Scientist: The target is a Sinosporangium protein of peptidase inhibitor family I36, possibly just one domain. Where does our nanobody sit?

Colleague: On a largely hydrophobic group of strands and an adjoining loop. Every structure here is computed, as is every gain, loss or tie; none is measured.

Scientist: The target sequence is: MKLKKWAGMFSAATLLTAGALAGMAGTAHAIPEQCSTTQNGPSSATSYCATGTGQHRVVVAFVHANPWIGIGVIEGPWADVGSSSTINVLGTIRHVTILKR

The starting nanobody is: QVQLVESGGGSVQAGGSLRLSCAASGSISSTYLMGWFRQAPGKEREGVAALLLLTGSTYYANSVKGRFTVSLDNAKNTVYLQMNSLKPEDTALYYCAAGKFIFLGRRGRSQIKYWGQGTQVTVSA

Structure prediction before any mutation:
């Protein structure tokens, strides 16, 4: 997991001068942001993240389309922020979610 | 390297309840289903319930809907099967499992990576 390094900007020298807040919230994590999922059809879904850093992937739960009912989980490829992750399944999607790293 | 350990099996009269536990020793990816299978003597093993770790979504075989509930305790790394209104037909060896594809019912091929050893449930008439 990549971390955006905030400590170097805030820590040793000028950030601890009088009146400056050392940002505990200034530690950046490698996490995608402004993310969405789209179900492109009954058997296809996509994740997308517009900002942040790191990678994301679409994850779907689906019902297999044969006469016996099976429940499966499959992940799309890891994609960078600004790119899409898409999966197609042989079956009907029941749940779409996103995984970040 | 994950081990699944079931507990909570036993004997009960028809109409009674039991709760099975499945403790996982180690990390299971949140993209797995965890589920419960059962095998009665002389019968094929069948999937009875499943839970997607990532979302908490649950799925049940028709034979147990409304009577069985699967749930997850993330803090304890443990999946439960609450079995209410038990019938003699529920008598079986119950297995915990984790995998990417689970068939519910008797006919189908599940994709299971980790199996527990099983715990016996016996329901008297």
């Amino acid at each position: 997991m990549k971390l955006k390094k905030w400590a170097g900007m805030f820590s040793a020298a000028t950030l601890l001068t009088a009146g400056a807040l050392a940002g505990m919230a200034g530690t950046a994590h490698a996490i995608p942001e402004q993310c969405s999922t789209t179900q492109n059809g009954p058997s296809s879904a996509t994740s997308y993240c517009a900002t942040g850093t790191g990678q994301h992937r679409v994850v779907v739960a689906f019902v297999h389309a044969n006469p016996w009912i099976g429940i499966g989980v499959i992940e799309g490829p890891w994609a960078d922020v600004g790119s899409s992750s898409t999966i197609n399944v042989l079956g009907t999607i029941r749940h779409v979610t996103i995984l970040k790293r | 390297q994950v081990q699944l350990v079931e507990s909570g099996g036993g004997s009960v009269q028809a109409g009674g309840s039991l709760r099975l536990s499945c403790a996982a020793s180690g990390s299971i990816s949140s993209t797995y289903l965890m589920g419960w299978f059962r095998q009665a003597p002389g019968k094929e093993r069948e999937g009875v319930a499943a839970l997607l770790l990532l979302t908490g979504s649950t799925y049940y075989a028709n034979s147990v809907k409304g009577r069985f509930t699967v749930s997850l305790d993330n803090a304890k790394n443990t999946v439960y099967l609450q079995m209410n209104s038990l019938k003699p037909e529920d008598t079986a060896l119950y297995y915990c499992a984790a995998g990417k594809f689970i068939f519910l019912g008797r006919r189908g091929r599940s994709q299971i990576k980790y199996w527990g050893q099983g715990t016996q449930v016996t329901v008297s008439a």

Numbering is sequential along each chain, with no antibody scheme. Taking that start as the current lead, is binder swap Thr31→Ile/Leu52→Lys/Phe101→Tyr an improvement?

Colleague: No, a large predicted regression, with no reliable pose. Isoleucine cannot keep Thr31's hydrogen bond to target Glu75, lysine brings charge where Leu52 meets target Val73, and tyrosine adds a hydroxyl to a mostly nonpolar contact. Any could be responsible.

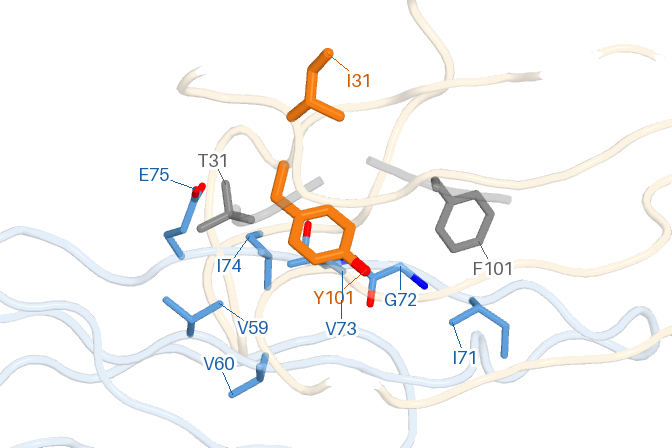
Phe101→Tyr and Thr31→Ile overlaid on the earlier pose near target Val59, Ile71 and Glu75, with old side chains gray, new ones orange and target residues blue. Dashes in these pictures mark polar contacts in a single prediction; the text follows the consensus of the predictions, so the two can differ.

Scientist: Would Phe103→Glu hold the target more firmly?

Colleague: No, about as firmly in the prediction, so the lead stands. Phe103 lies against target Trp68 and Ile69. Glutamate keeps only Trp68, and binder Phe101 loses target Phe62. Perhaps this loop is exposed enough to tolerate charge.

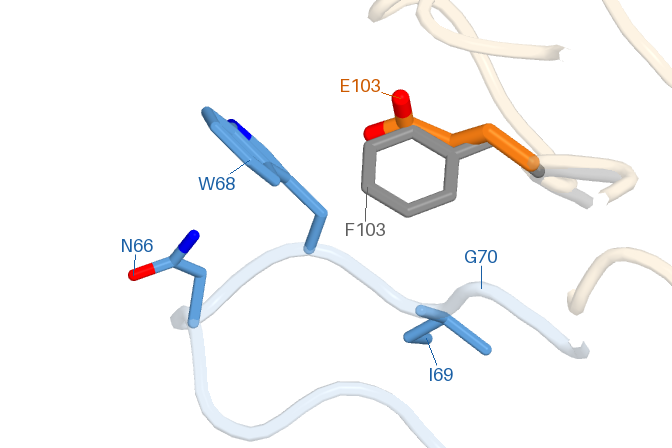
Phe103→Glu beside target Trp68 and Ile69.

Scientist: True or false: Phe101→Lys/Leu104→Pro changes binding very little.

Colleague: False; predicted binding deteriorates sharply, and the pose is uncertain. Phe101 nestles against target Phe62, His64 and Gly70 through Gly72, an unpromising home for lysine. Leu104 hydrogen-bonds backbone to backbone with target Ile69, and proline has no amide hydrogen to offer.

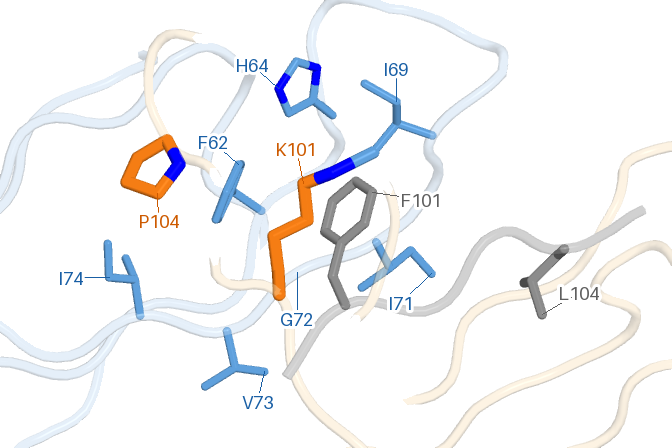
Phe101→Lys/Leu104→Pro near target Phe62, His64, Ile69 and Ile71.

Scientist: Does Thr31→Asp/Leu54→Ala bring stronger binding?

Colleague: No, modelled binding weakens, without a dependable pose. Aspartate may repel Thr31's partner, target Glu75, while alanine would give up much of Leu54's cover over target Val59 and Thr97.

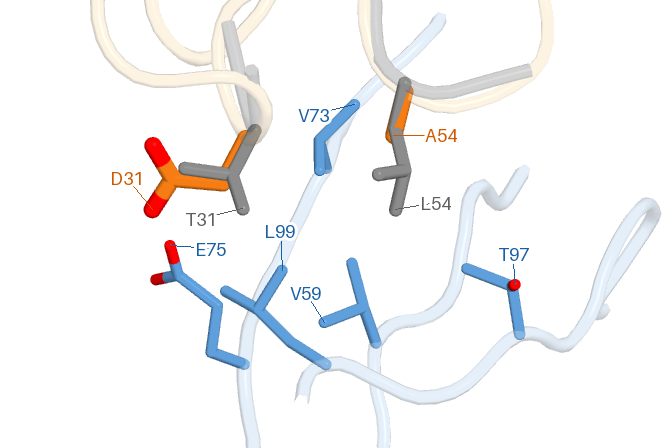
Thr31→Asp/Leu54→Ala overlaid on the earlier pose near target Val59, Glu75 and Thr97.

Scientist: Which way, if any, does Leu33→Ser/Lys100→Arg/Ser110→Pro move binding?

Colleague: Downward, by prediction, with the placement unresolved. Serine probably cannot replace Leu33's hydrophobic contact along target Ile71 to Val73. Arginine keeps the charge behind Lys100's salt bridge to target Glu75 but changes its shape. Ser110 has no lasting contact, though proline could bend CDR3.

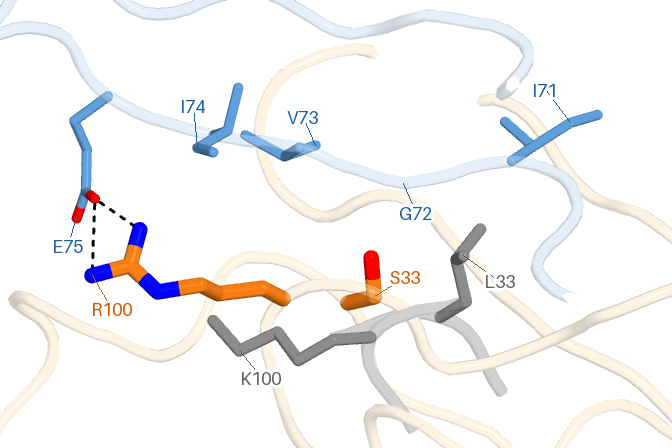
Lys100→Arg and Leu33→Ser near target Ile71, Val73 and Glu75.

Scientist: Is Tyr59→Val/Lys100→Glu/Phe103→Val an improvement?

Colleague: No, a steep computed regression, with no trustworthy pose. Glutamate would face target Glu75 with like charge. The valines also shrink binder Tyr59, which rests on target Ile71, and Phe103, which rests on the loop, so the blame cannot be divided.

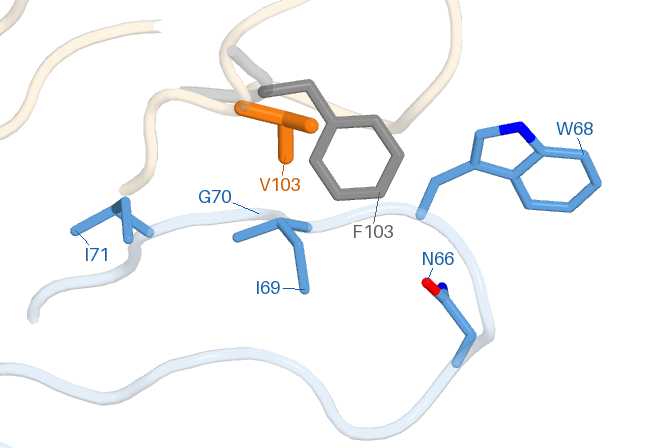
Phe103→Val overlaid on the earlier pose near target Trp68 and Ile69.

Scientist: With Lys100→Val/Phe103→Leu, would the grip be firmer?

Colleague: No, it is predicted to be far weaker, and the pose is unclear. Valine cannot form the salt bridge to target Glu75, and leucine offers target Trp68 no aromatic face. Both losses may contribute.

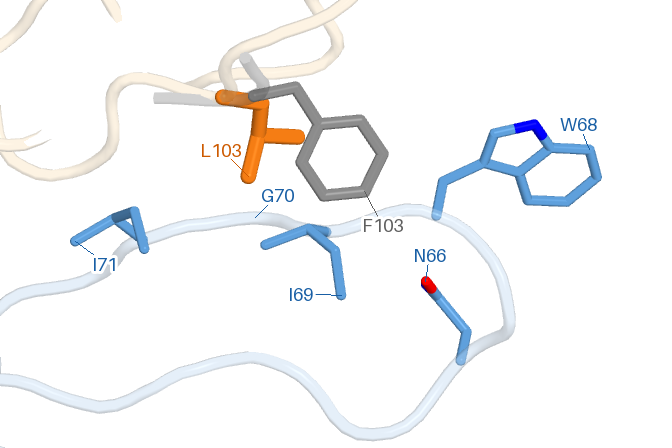
Phe103→Leu overlaid on the earlier pose near target Trp68 and Ile69.

Scientist: True or false: Arg107→Leu makes little difference.

Colleague: False; expected binding deteriorates, and no convincing pose emerges. Arg107 lies against target Trp68. Arginine's flat, charged tip suits an aromatic ring, which may be what leucine lacks here.

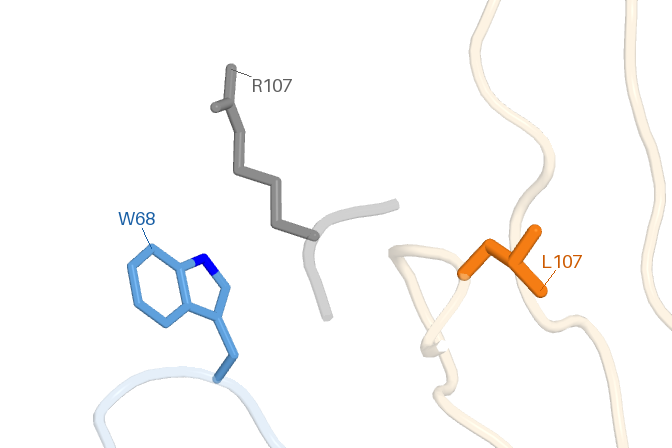
Arg107→Leu beside target Trp68.

Scientist: Does Lys100→Leu alone strengthen binding?

Colleague: No, predicted binding weakens, again with an uncertain pose. Leucine could keep the backbone hydrogen bond to target Val73, but not the salt bridge to Glu75. That suggests the lysine side chain itself matters.

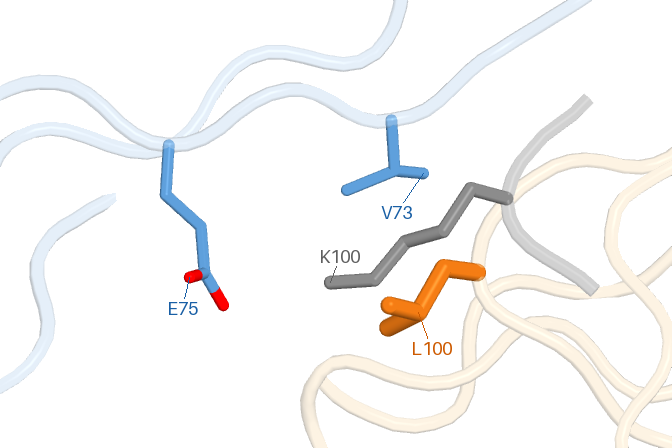
Lys100→Leu near target Val73 and Glu75.

Scientist: In what direction does Thr31→Asn/Thr55→Asp take binding?

Colleague: Upward in the prediction, making this the current lead. Asn31 keeps the hydrogen bond to target Glu75 but leaves Val59. Position 55 trades contact with target Thr97 for a hydrogen bond and packing with His95. That new polar link may help, though neither swap is isolated. Binder Arg107 leaves target Trp68, so that contact seems dispensable here.

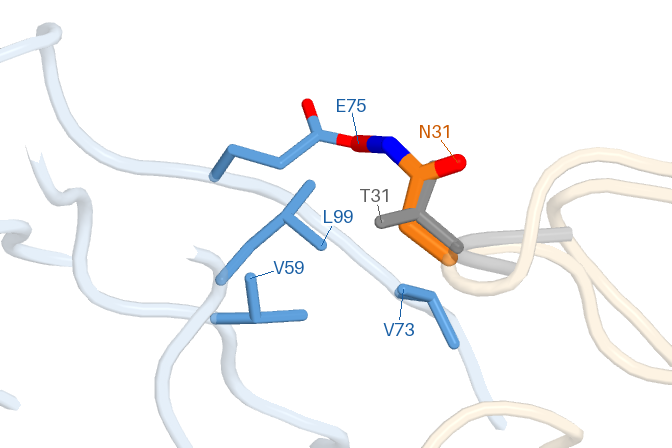
Thr31→Asn near target Val59 and Glu75.

Scientist: Does Phe103→Leu improve on that design?

Colleague: No, it is a modelled regression. Phe103 now spans target Pro67 through Gly70, whereas leucine reaches only Ile69 and Gly70. The neutral glutamate swap retained Trp68, so reaching that ring may matter more than hydrophobicity, although the backgrounds differ.

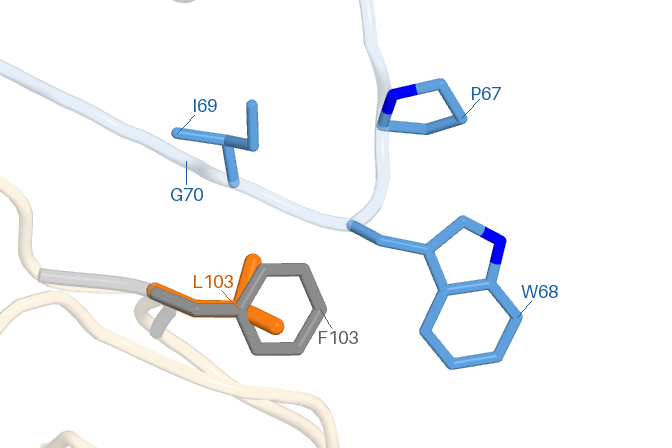
Phe103→Leu against target Pro67, Trp68, Ile69 and Gly70.

Scientist: Would Ser57→Gln hold on more firmly?

Colleague: Yes, more firmly by prediction, and it becomes the current lead. Both residues touch target His95. The gains appear elsewhere: binder Asp55 hydrogen-bonds to target Thr97, and Lys100 adds a bond to target Val73's backbone. The longer side chain may settle the interface indirectly.

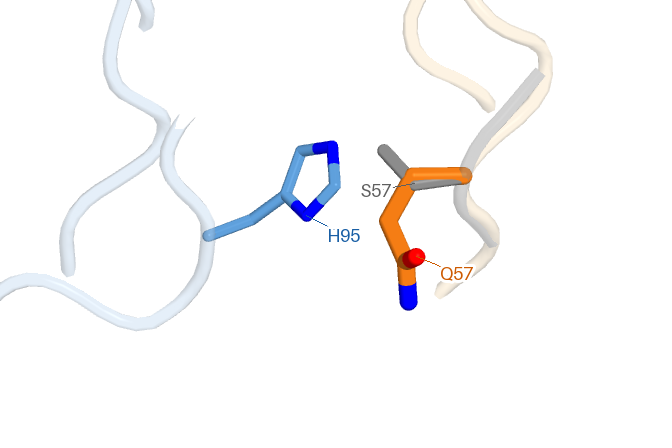
Ser57→Gln beside target His95, with the old binder overlaid on the new pose.

Scientist: True or false: Leu52→Val/Leu54→Phe/Asp55→Ser leaves binding much the same.

Colleague: False; computed binding improves greatly, and all three carry forward. Position 52 moves from target Val73 to Ala61. Leu54 touches target Val59, Thr97 and Leu99, whereas phenylalanine spreads over Val59 to Ala61 and His95 to Thr97. Ser55 still touches His95 but loses aspartate's hydrogen bonds, while binder Gln57 gains one to His95. A broad ring bridging two strands is a plausible explanation, but the credit belongs to the set.

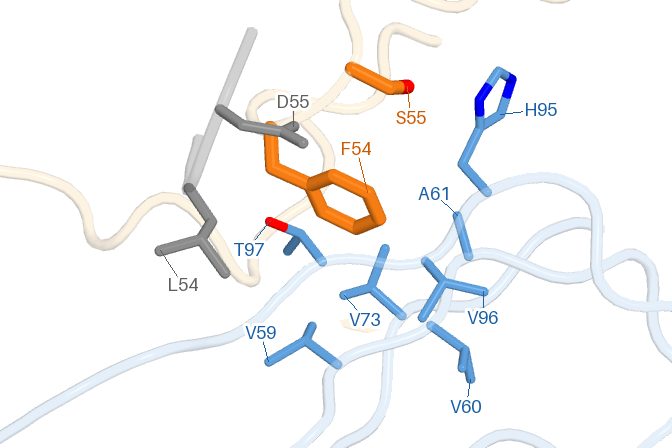
Leu54→Phe and Asp55→Ser near target Val59, Ala61, His95 and Thr97.

Scientist: Does Asn31→Phe give stronger binding than the current lead?

Colleague: No, predicted binding weakens greatly. Phenylalanine keeps target Val59 and Leu99 and adds Thr97, but forfeits the hydrogen bond to Glu75. The pose shifts, and binder Gln57 loses its bond to target His95. This spot apparently favors a small hydrogen-bond donor.

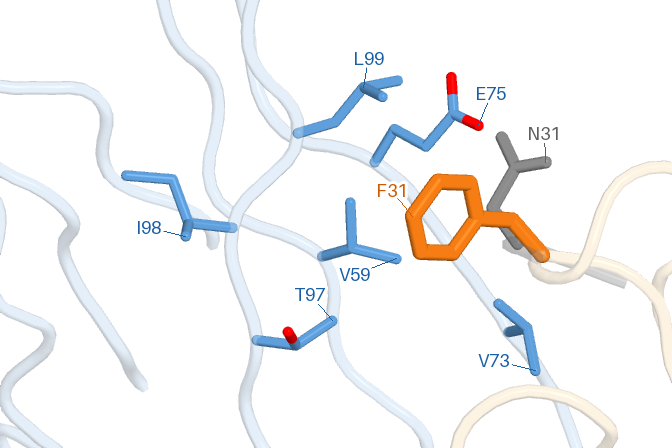
Asn31→Phe near target Val59, Glu75, Thr97 and Leu99.

Scientist: Which way does Leu104→Trp move things?

Colleague: Far downward, in predicted binding. Tryptophan keeps leucine's contact with target Ile71, adding Gly70 and a backbone bond to Ile69. However, binder Phe101 trades target Phe62 and Ile74 for His64 and Gly70, and Phe103 loses target Pro67. The bulk may displace its neighbors, though the contacts hardly explain so large a drop.

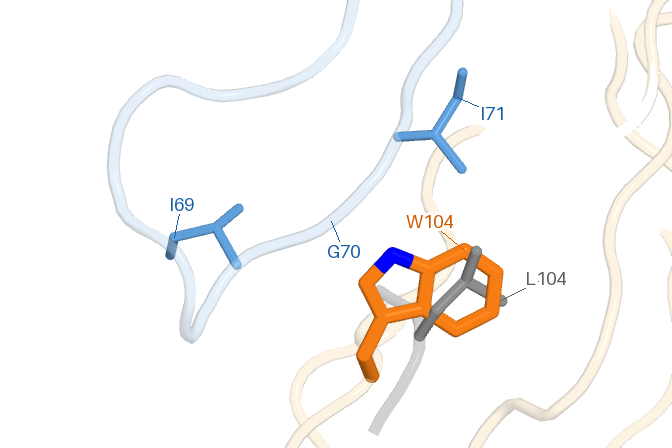
Leu104→Trp near target Ile69, Gly70 and Ile71, with the old binder overlaid on the new pose.

Scientist: Is Leu33→Tyr/Ser55→Glu/Gly108→Phe an improvement?

Colleague: No, a large predicted regression, with no credible pose. All three add bulk: Leu33 sits against target Ile71 to Val73, Ser55 touches His95, and Gly108 only grazes Trp68. Crowding or lost loop flexibility could be the cause.

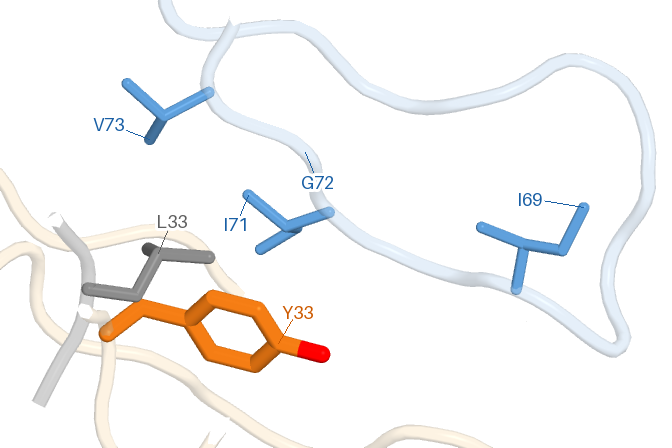
Leu33→Tyr near target Ile71, Gly72 and Val73.

Scientist: Would Arg109→His grip more firmly?

Colleague: No, about as firmly in the model, so the lead stays. Both make a backbone hydrogen bond with target Trp68, while packing moves from Ile69 to Trp68. The main chain may be what counts here.

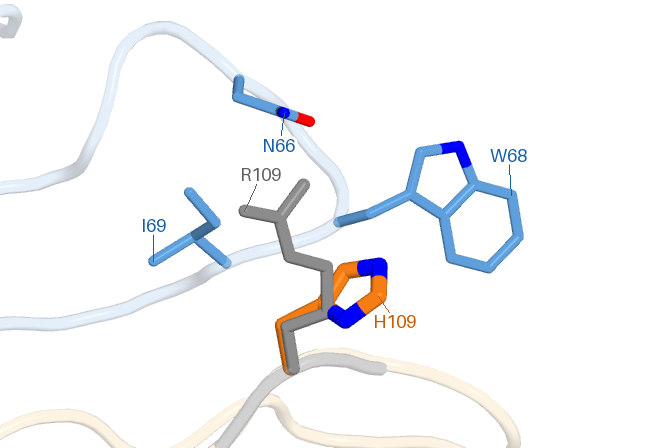
Arg109→His beside target Trp68 and Ile69.

Scientist: Which design is best overall?

Colleague: The one carrying Thr31→Asn/Leu52→Val/Leu54→Phe/Thr55→Ser/Ser57→Gln. It has a confidently modelled interface and is predicted to bind far better than the start. Its sequence is: QVQLVESGGGSVQAGGSLRLSCAASGSISSNYLMGWFRQAPGKEREGVAALVLFSGQTYYANSVKGRFTVSLDNAKNTVYLQMNSLKPEDTALYYCAAGKFIFLGRRGRSQIKYWGQGTQVTVSA

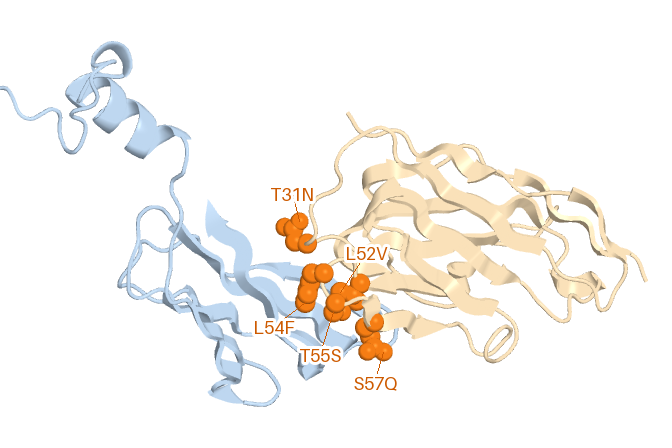
The final complex, with the target pale blue, the binder pale orange and side chains that differ from the start as orange spheres.

Scientist: So what does this target want from a binder?

Colleague: The predictions favor hydrophobic cover with well-placed polar anchors. CDR3 pairs its backbone with target Trp68, Ile71 and Val73, while binder Leu33, Phe101 and Leu104 cover that stretch and Phe103 reaches Trp68. Target Glu75 is best served by lysine at binder position 100 and a small, neutral donor at 31. In CDR2, the favored combination is an aromatic at 54, compact Val52 and Ser55, and Gln57 bonding to target His95.

The predictions argue against removing either partner of Glu75, placing large rings at binder positions 31 or 104, and using leucine at 103 or 107. Acids facing Glu75 and polar replacements for Leu33 or Phe101 also look risky, though those appear only in combined swaps.